The target was the type 1 fimbrial protein of Enterobacteriaceae.

Target sequence: MKKIAMIVAMLTVSASGFAASGDVIGTGNQNVTGSLNSSTCAVSFPSDVTLPNITTADYASASQYGLIGNASVSAGNISFNGCTGQNVKVVINSPNNKSSNGIMAFPTLNGSNQSVVGIVLKEGISNKYVRVDGQESSNLMFTVDQDSFAIPVQVEALRASGSSMNSATSGTLSAQFTYTATYQ

Starting binder sequence: QALYEFIDRLDRNPEEFSDDELKQVLKYLIDADEDDDDDDDDDDEDESERNQRRFAISMIEETLEERRRRQ

Computed backbone of the complex, before any changes:
Amino acid sequence: MKKIAMIVAMLTVSASGFAASGDVIGTGNQNVTGSLNSSTCAVSFPSDVTLPNITTADYASASQYGLIGNASVSAGNISFNGCTGQNVKVVINSPNNKSSNGIMAFPTLNGSNQSVVGIVLKEGISNKYVRVDGQESSNLMFTVDQDSFAIPVQVEALRASGSSMNSATSGTLSAQFTYTATYQ
Amino acid sequence: QALYEFIDRLDRNPEEFSDDELKQVLKYLIDADEDDDDDDDDDDEDESERNQRRFAISMIEETLEERRRRQ
């Protein structure tokens, strides 16, 4: 089978199961492509992260839409370099299931969909959450005024549901996020 | 507690609330967030409540922005 169909089948391999033992959560990577006219404007994106471990007891003690235990970690920055004077926009999309308002992505648990733990991204300029559904976030549009311009990103796991979680629940949580920066 | 019920209702049915109602809740939440800049309280529940409030602020602002784009 050395035909085009075999090549297409090989493209179906994904990064599922990326998460480390006990937790989870990646920042997804995708090549961002587009026209940047100018020899110097460049962008880099946050790295993959693993949240602190959480337990079913942490979930049970969390307020709904509150942080679960201490499940918060810095993912580093969205960094623009050499982009002074440019108007830029960052859009974030997750392939995971999402809340209807697009601000929360639901990680898989052991590769299966679930909706009681939600992952959110918070940008450190205004300390507000951003959309992860491919739509524009009002707080991710900037006029860059310095050659090194950084937008910190924090990843948090929130309790998304009033429902209880079975205390024997265990496994790996996994979510992905794709960042796309464009001129506006 | 009441805040999570509001978040849940807004997520399920954003059309339930008018722009004026959303703006009123938003002002209340922003004012409450500004009042917490005193550092009298160190426990994890205050941080969790602060995060919940900021989640709600983000939700309301994105709902209002989405409505503005439709007009």
């Amino acid at each position: 089978m050395k035909k085009i169909a075999m090549i297409v089948a090989m493209l179906t391999v994904s990064a599922s199961g990326f998460a480390a033992s006990g937790d989870v959560i990646g920042t997804g990577n995708q090549n961002v492509t587009g026209s940047l006219n100018s020899s110097t404007c460049a962008v880099s994106f946050p790295s993959d992260v693993t949240l602190p471990n959480i337990t079913t007891a942490d979930y049970a003690s969390a307020s709904q839409y509150g942080l679960i235990g201490n499940a918060s970690v810095s993912a580093g920055n969205i960094s623009f370099n050499g982009c002074t004077g440019q108007n830029v926009k960052v859009v974030i999309n997750s392939p995971n299931n999402k809340s209807s308002n697009g601000i929360m992505a639901f990680p898989t648990l052991n590769g299966s969909n679930q909706s009681v733990v939600g992952i959110v991204l918070k940008e450190g300029i205004s300390n507000k959450y951003v959309r992860v559904d491919g739509q524009e976030s009002s707080n991710l549009m900037f006029t860059v005024d310095q050659d090194s311009f950084a937008i910190p990103v924090q990843v948090e796991a929130l309790r998304a549901s009033g429902s209880s979680m079975n205390s024997a629940t265990s496994g790996t949580l996994s979510a992905q996020f794709t960042y796309t920066a464009t001129y506006q | 507690q009441a805040l999570y019920e509001f978040i849940d209702r807004l997520d399920r049915n954003p059309e339930e609330f008018s722009d004026d109602e959303l703006k009123q809740v938003l002002k209340y939440l922003i004012d409450a967030d500004e009042d917490d800049d005193d550092d009298d309280d160190d426990d994890d529940e205050d941080e969790s409540e602060r995060n919940q409030r900021r989640f709600a602020i983000s939700m309301i602002e994105e709902t209002l922005e989405e409505r503005r784009r439709r007009q």

All structures and changes in binding described here were computed predictions, not experimental observations.

## Variant 1

The substitution N51->T altered helix 3 of the starting binder, which had no reliably modelled position on the target. The variant was expected to be a far stronger binder and became the working design. T51 rested against target G66, L67 and L158, suggesting that threonine's methyl group suited this nonpolar patch better than asparagine's amide.

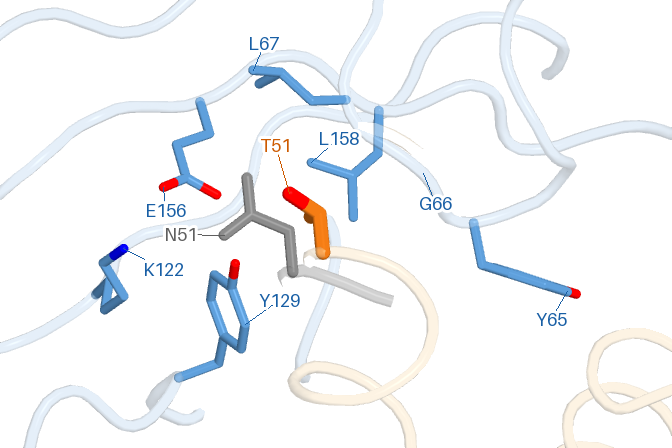
N51->T near target G66, L67 and L158, with the old side chain gray, the new one orange and target residues blue. The close-ups each come from a single predicted structure, whose polar contacts are dashed; only those that persist from model to model count as bonds in the text.

## Variant 2

Q52->N, R54->M and E66->W came together. Binder Q52 had touched target Y65 and hydrogen-bonded to the Q64 backbone, R54 had grazed target Y129, and E66 had paired with target R131. A far weaker binder was expected. N52 kept its contacts and M54 remained peripheral, but W66 lost the salt bridge, one plausible cost.

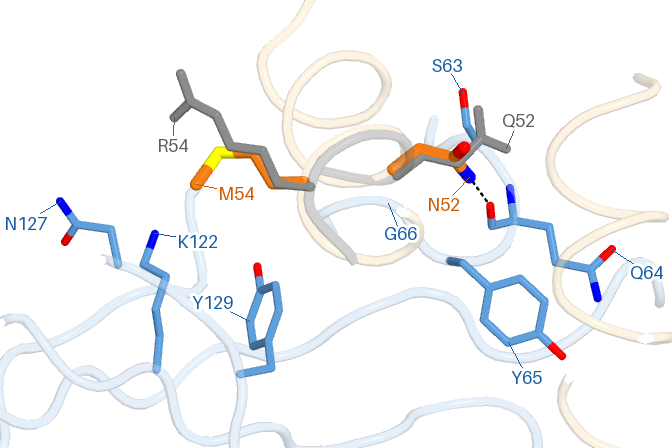
Q52->N and R54->M near target Q64, Y65 and Y129.

## Variant 3

F55->Y changed a ring nestled among target Y65, I103, M104, V120, Y129 and L158, while M59->A shortened a side chain touching target N101 and I103. Expected to be a stronger binder, this became the working design. Y55 retained the ring's partners, A59 made little contact, and binder Q52 gained a backbone hydrogen bond with target Y65, perhaps reflecting better seating of the helix.

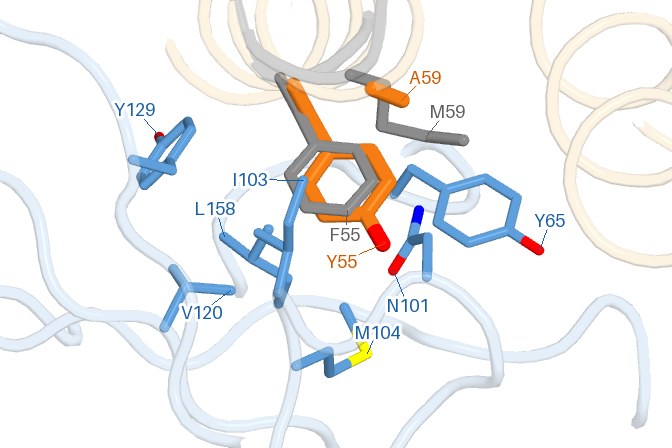
F55->Y and M59->A near target Y65, N101, I103 and Y129.

## Variant 4

D36->A replaced a residue without lasting target contact, and A59->M one that skimmed target N101 and I103. Predicted binding was essentially unchanged, and neither was kept. M59 again touched target N101, to no evident benefit, hinting that tyrosine had mattered more in the preceding gain.

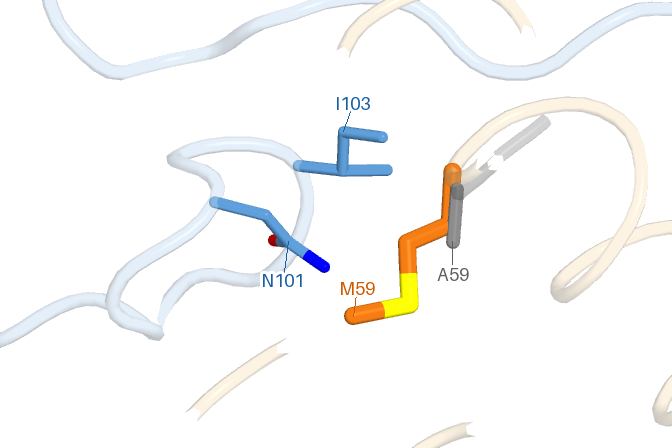
A59->M beside target N101 and I103.

## Variant 5

I7->W, S58->F and E65->Q replaced residues touching target Y65, Y129 and S138, respectively. The result was expected to be a far weaker binder. It could not be placed reliably. Phenylalanine could not reproduce serine's hydrogen bond to the target Y129 backbone, and either new aromatic group may have crowded the interface.

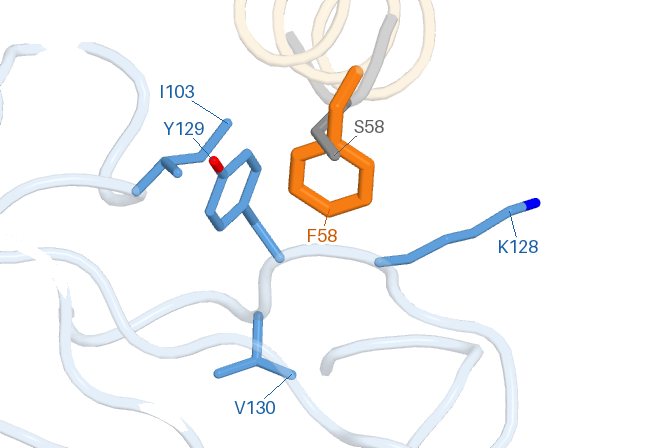
S58->F near target I103, K128 and Y129.

## Variant 6

D11->S, Y55->N and E61->H were combined. Binder D11 had hydrogen-bonded to target S100 and N101, Y55 had occupied the hydrophobic pocket, and E61 had paired with target K128. The expectation was a much weaker binder. No dependable complex emerged; losing the aromatic ring was a likely, though unisolated, cause.

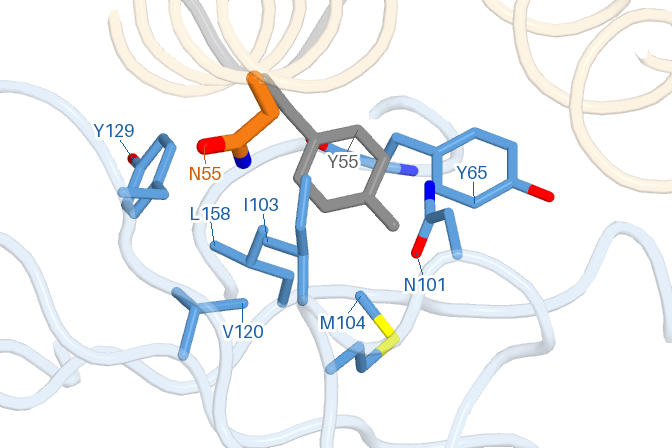
Y55->N, overlaid on the earlier pose, among target Y65, I103, Y129 and L158.

## Variant 7

I7->V and Q52->N each trimmed one carbon from a residue touching target Y65. This variant was expected to be a far weaker binder, and its placement was uncertain. Q52->N had also appeared in the unfavorable variant 2, so glutamine's reach may have mattered, although it was never changed alone.

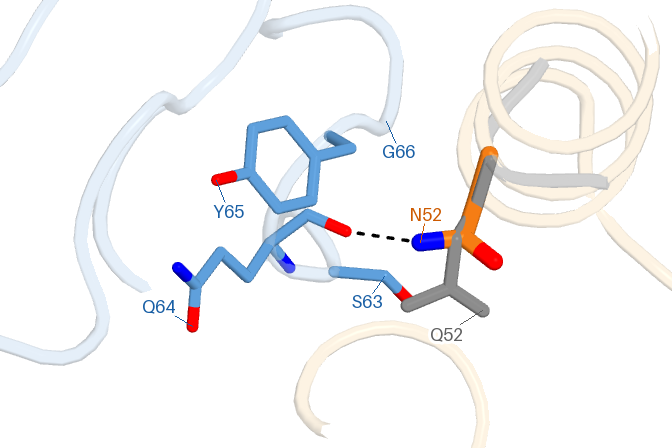
Q52->N beside target S63, Q64 and Y65.

## Variant 8

Y55->I replaced the ring in the pocket, and E66->D shortened the partner of target R131. A weaker binder was expected. D66 preserved the salt bridge, whereas I55 reached target V120, Y129 and L158 but no longer Y65, I103 or M104. A smaller hydrophobic group probably left the pocket underfilled.

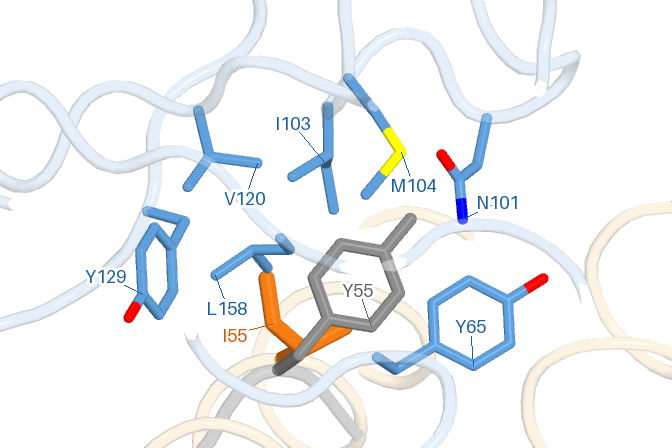
Y55->I among target Y65, V120, Y129 and L158.

## Variant 9

L10->D changed a helix 1 residue with no persistent target contact. It was expected to yield a far weaker binder. D10 only brushed target Q64, while binder Y4 and I7 lost their hold on target Y65. The leucine may have supported the fold that positioned them, a role poorly suited to a charged group.

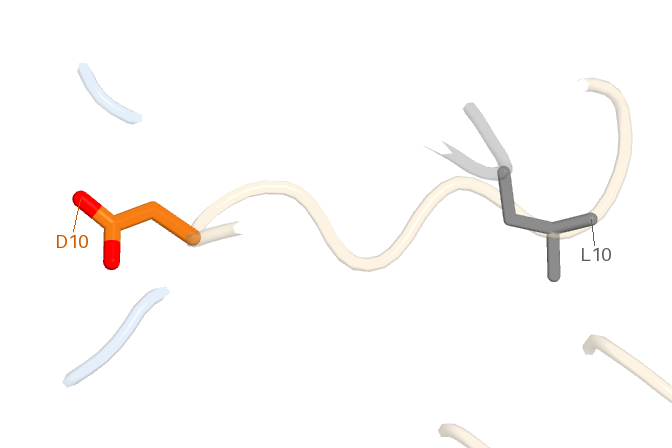
L10->D, with the old binder overlaid on the new pose and no target residue close enough to draw.

## Variant 10

E47->V, A59->S and E61->I altered helix 3, where E47 had touched target L67, A59 had grazed target N101 and I103, and E61 had paired with target K128. The variant was expected to be a weaker binder. V47 kept its contact and S59 hydrogen-bonded to target N101, but I61 lost the salt bridge, which may have outweighed that addition.

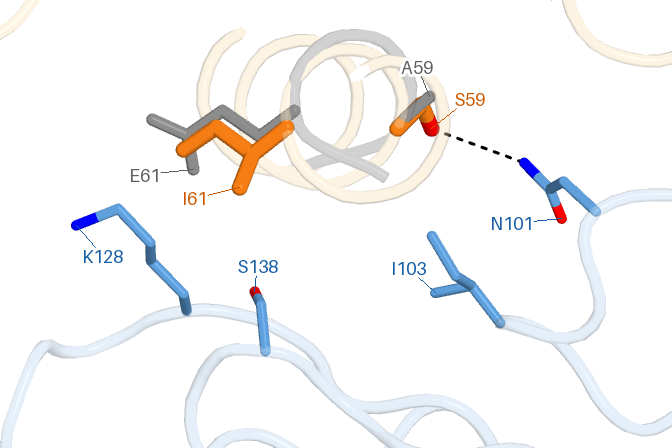
E61->I and A59->S near target N101, I103 and K128.

## Variant 11

E47->R, R54->E and E65->A replaced residues lying by target L67, K122 and S138, respectively. The combination was expected to be a stronger binder and became the working design. R47 still touched target L67, A65 made little contact, and E54 formed a salt bridge with target K122. Relieving repulsion between arginine and lysine plausibly helped, though no substitution was isolated.

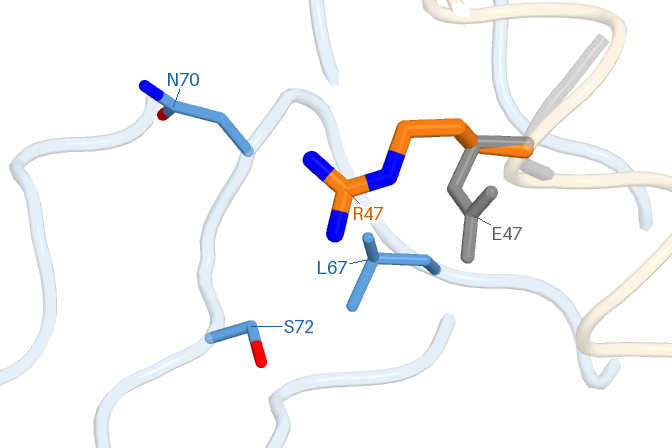
E47->R near target L67, N70 and S72.

## Variant 12

I7->K put a charge where isoleucine had leaned on target Y65. A much weaker binder was expected. K7 still met that ring, but binder Y4 and D8 no longer lay against it, suggesting that lysine disturbed the cluster around the tyrosine.

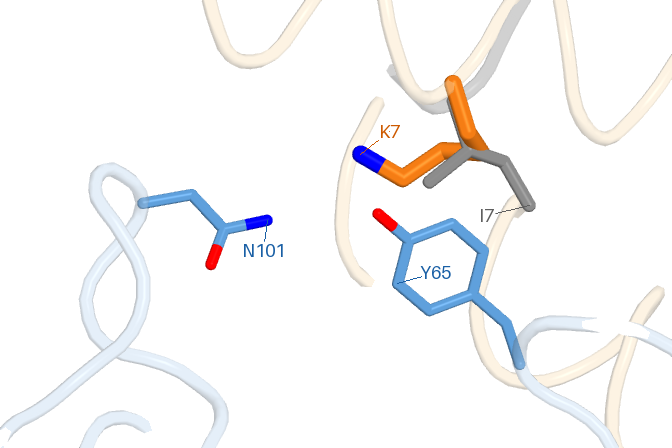
I7->K near target Y65 and N101.

## Variant 13

R47->M, A59->K and E66->K changed, in turn, a contact with target L67, a light touch on target N101 and I103, and a salt bridge to target R131. This was expected to be a far weaker binder. K66 faced a like charge, M47 loosened its contact, and K59 met target N101 while binder D11 lost hydrogen bonds to that loop. Both repulsion and crowding may have contributed.

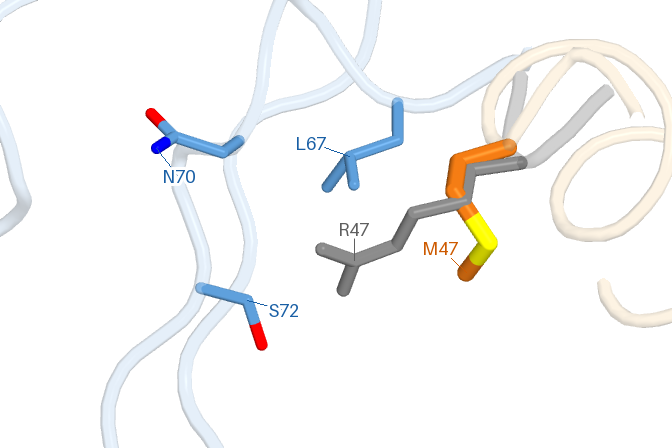
R47->M near target L67, N70 and S72.

## Variant 14

R12->F replaced a helix 1 residue lacking any stable target contact. The variant was expected to be a far weaker binder. It had no trustworthy bound arrangement, and the contacts did not explain why.

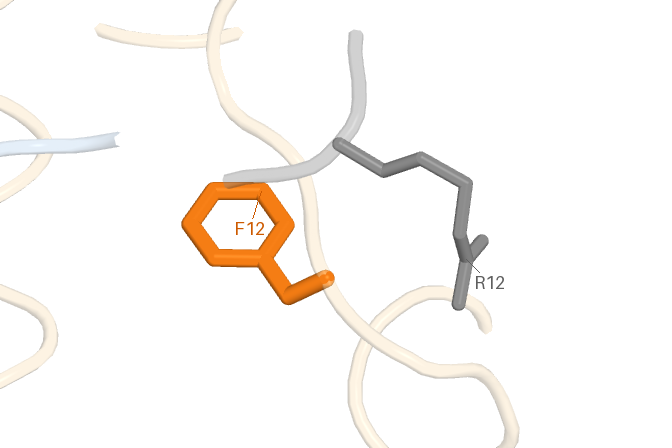
R12->F, overlaid on the earlier pose, with no target residue close enough to draw.

## Variant 15

E54->D, Y55->W and R69->I were introduced together. Binder E54 had paired with target K122, R69 had sat near target R131, and Y55 had filled the pocket, by now also hydrogen-bonding to target N101. A far weaker binder was expected. D54 lost the salt bridge, I69 made no lasting contact, and W55 lost the hydrogen bond and its contact with target V120. The larger ring possibly fitted poorly.

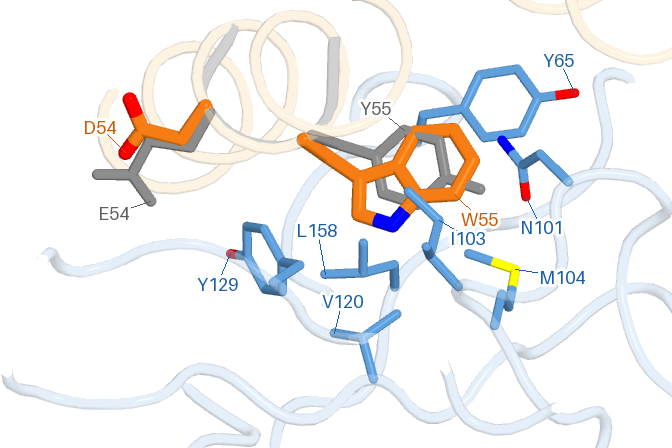
Y55->W and E54->D near target N101, V120 and Y129.

## Variant 16

R47->T, E49->K and E54->G replaced residues that respectively touched target L67, grazed S63 and paired with K122. The variant was expected to be a comparable binder and was not adopted. All three new residues made only faint contact. The salt bridge thus seemed dispensable, although a regained backbone hydrogen bond between binder Q52 and target Y65 may have compensated.

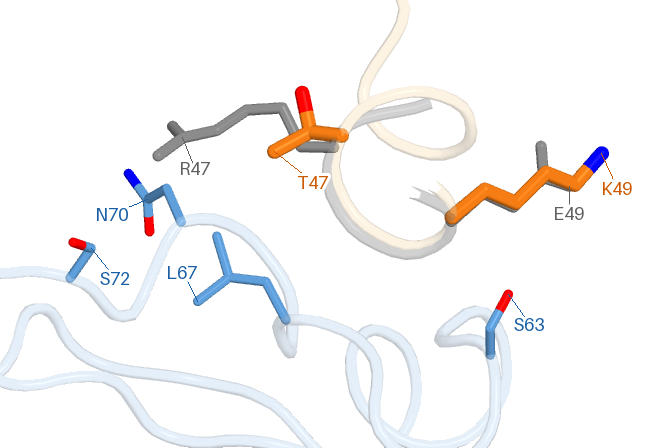
R47->T and E49->K near target S63 and L67.

## Variant 17

E54->W, Y55->F and R69->N changed the partner of target K122, the pocket ring and a neighbor of target R131. The result was expected to be a far weaker binder. W54 lay against target K128, N69 skimmed target E136, and F55 filled the pocket without bonding to target N101. The missing hydroxyl or the bulk at binder position 54 could have contributed, as could losing R69.

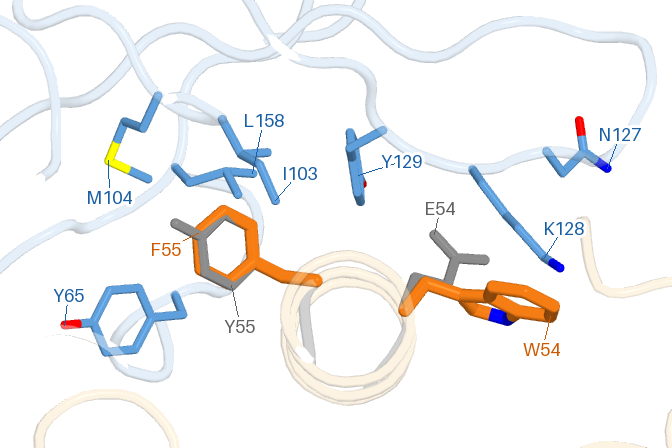
Y55->F and E54->W near target Y65, K128 and Y129.

## Variant 18

D8->S shortened a residue that both rested on and hydrogen-bonded to target Y65. Neither a stronger nor a weaker binder was expected, and the working design stood. S8 kept the hydrogen bond, suggesting that a small neutral polar group sufficed.

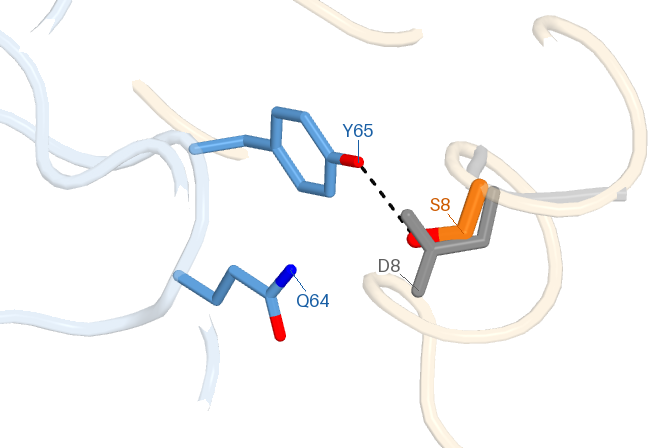
D8->S beside target Q64 and Y65.

## What the predictions favored

The best design overall was variant 11, carrying E47->R, N51->T, R54->E, F55->Y, M59->A and E65->A. It was expected to be a far stronger binder than the starting design.

Final binder sequence: QALYEFIDRLDRNPEEFSDDELKQVLKYLIDADEDDDDDDDDDDEDRSERTQREYAISAIEETLAERRRRQ

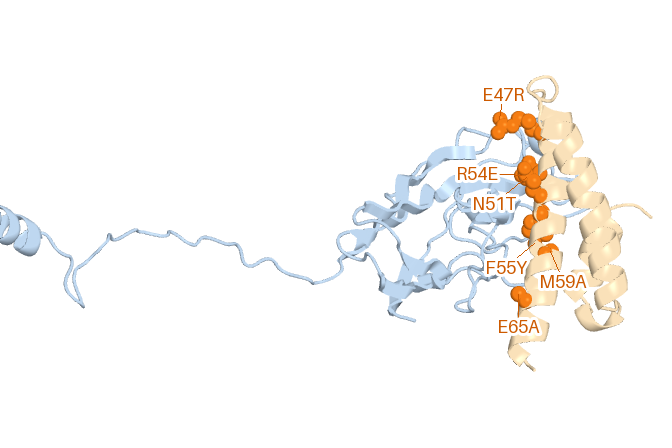
The final complex, with the target pale blue, the binder pale orange and side chains differing from the start as orange spheres.

The predictions favored threonine at binder position 51, against target G66, L67 and L158, and tyrosine at 55, in the hydrophobic pocket. Binder Y4, I7 and Q52 surrounded target Y65. Evidence from combined substitutions also supported keeping binder D11 and a small S58 for hydrogen bonds to the target backbone, acidic residues at 61 and 66 opposite target K128 and R131, and no positive charge at 54 beside target K122.

The predictions disfavored charge at binder positions 7 and 10, phenylalanine at 12 and, less certainly, a nonaromatic or oversized residue at 55. Binder L10 and R12 appeared worth preserving even though neither steadily touched the target.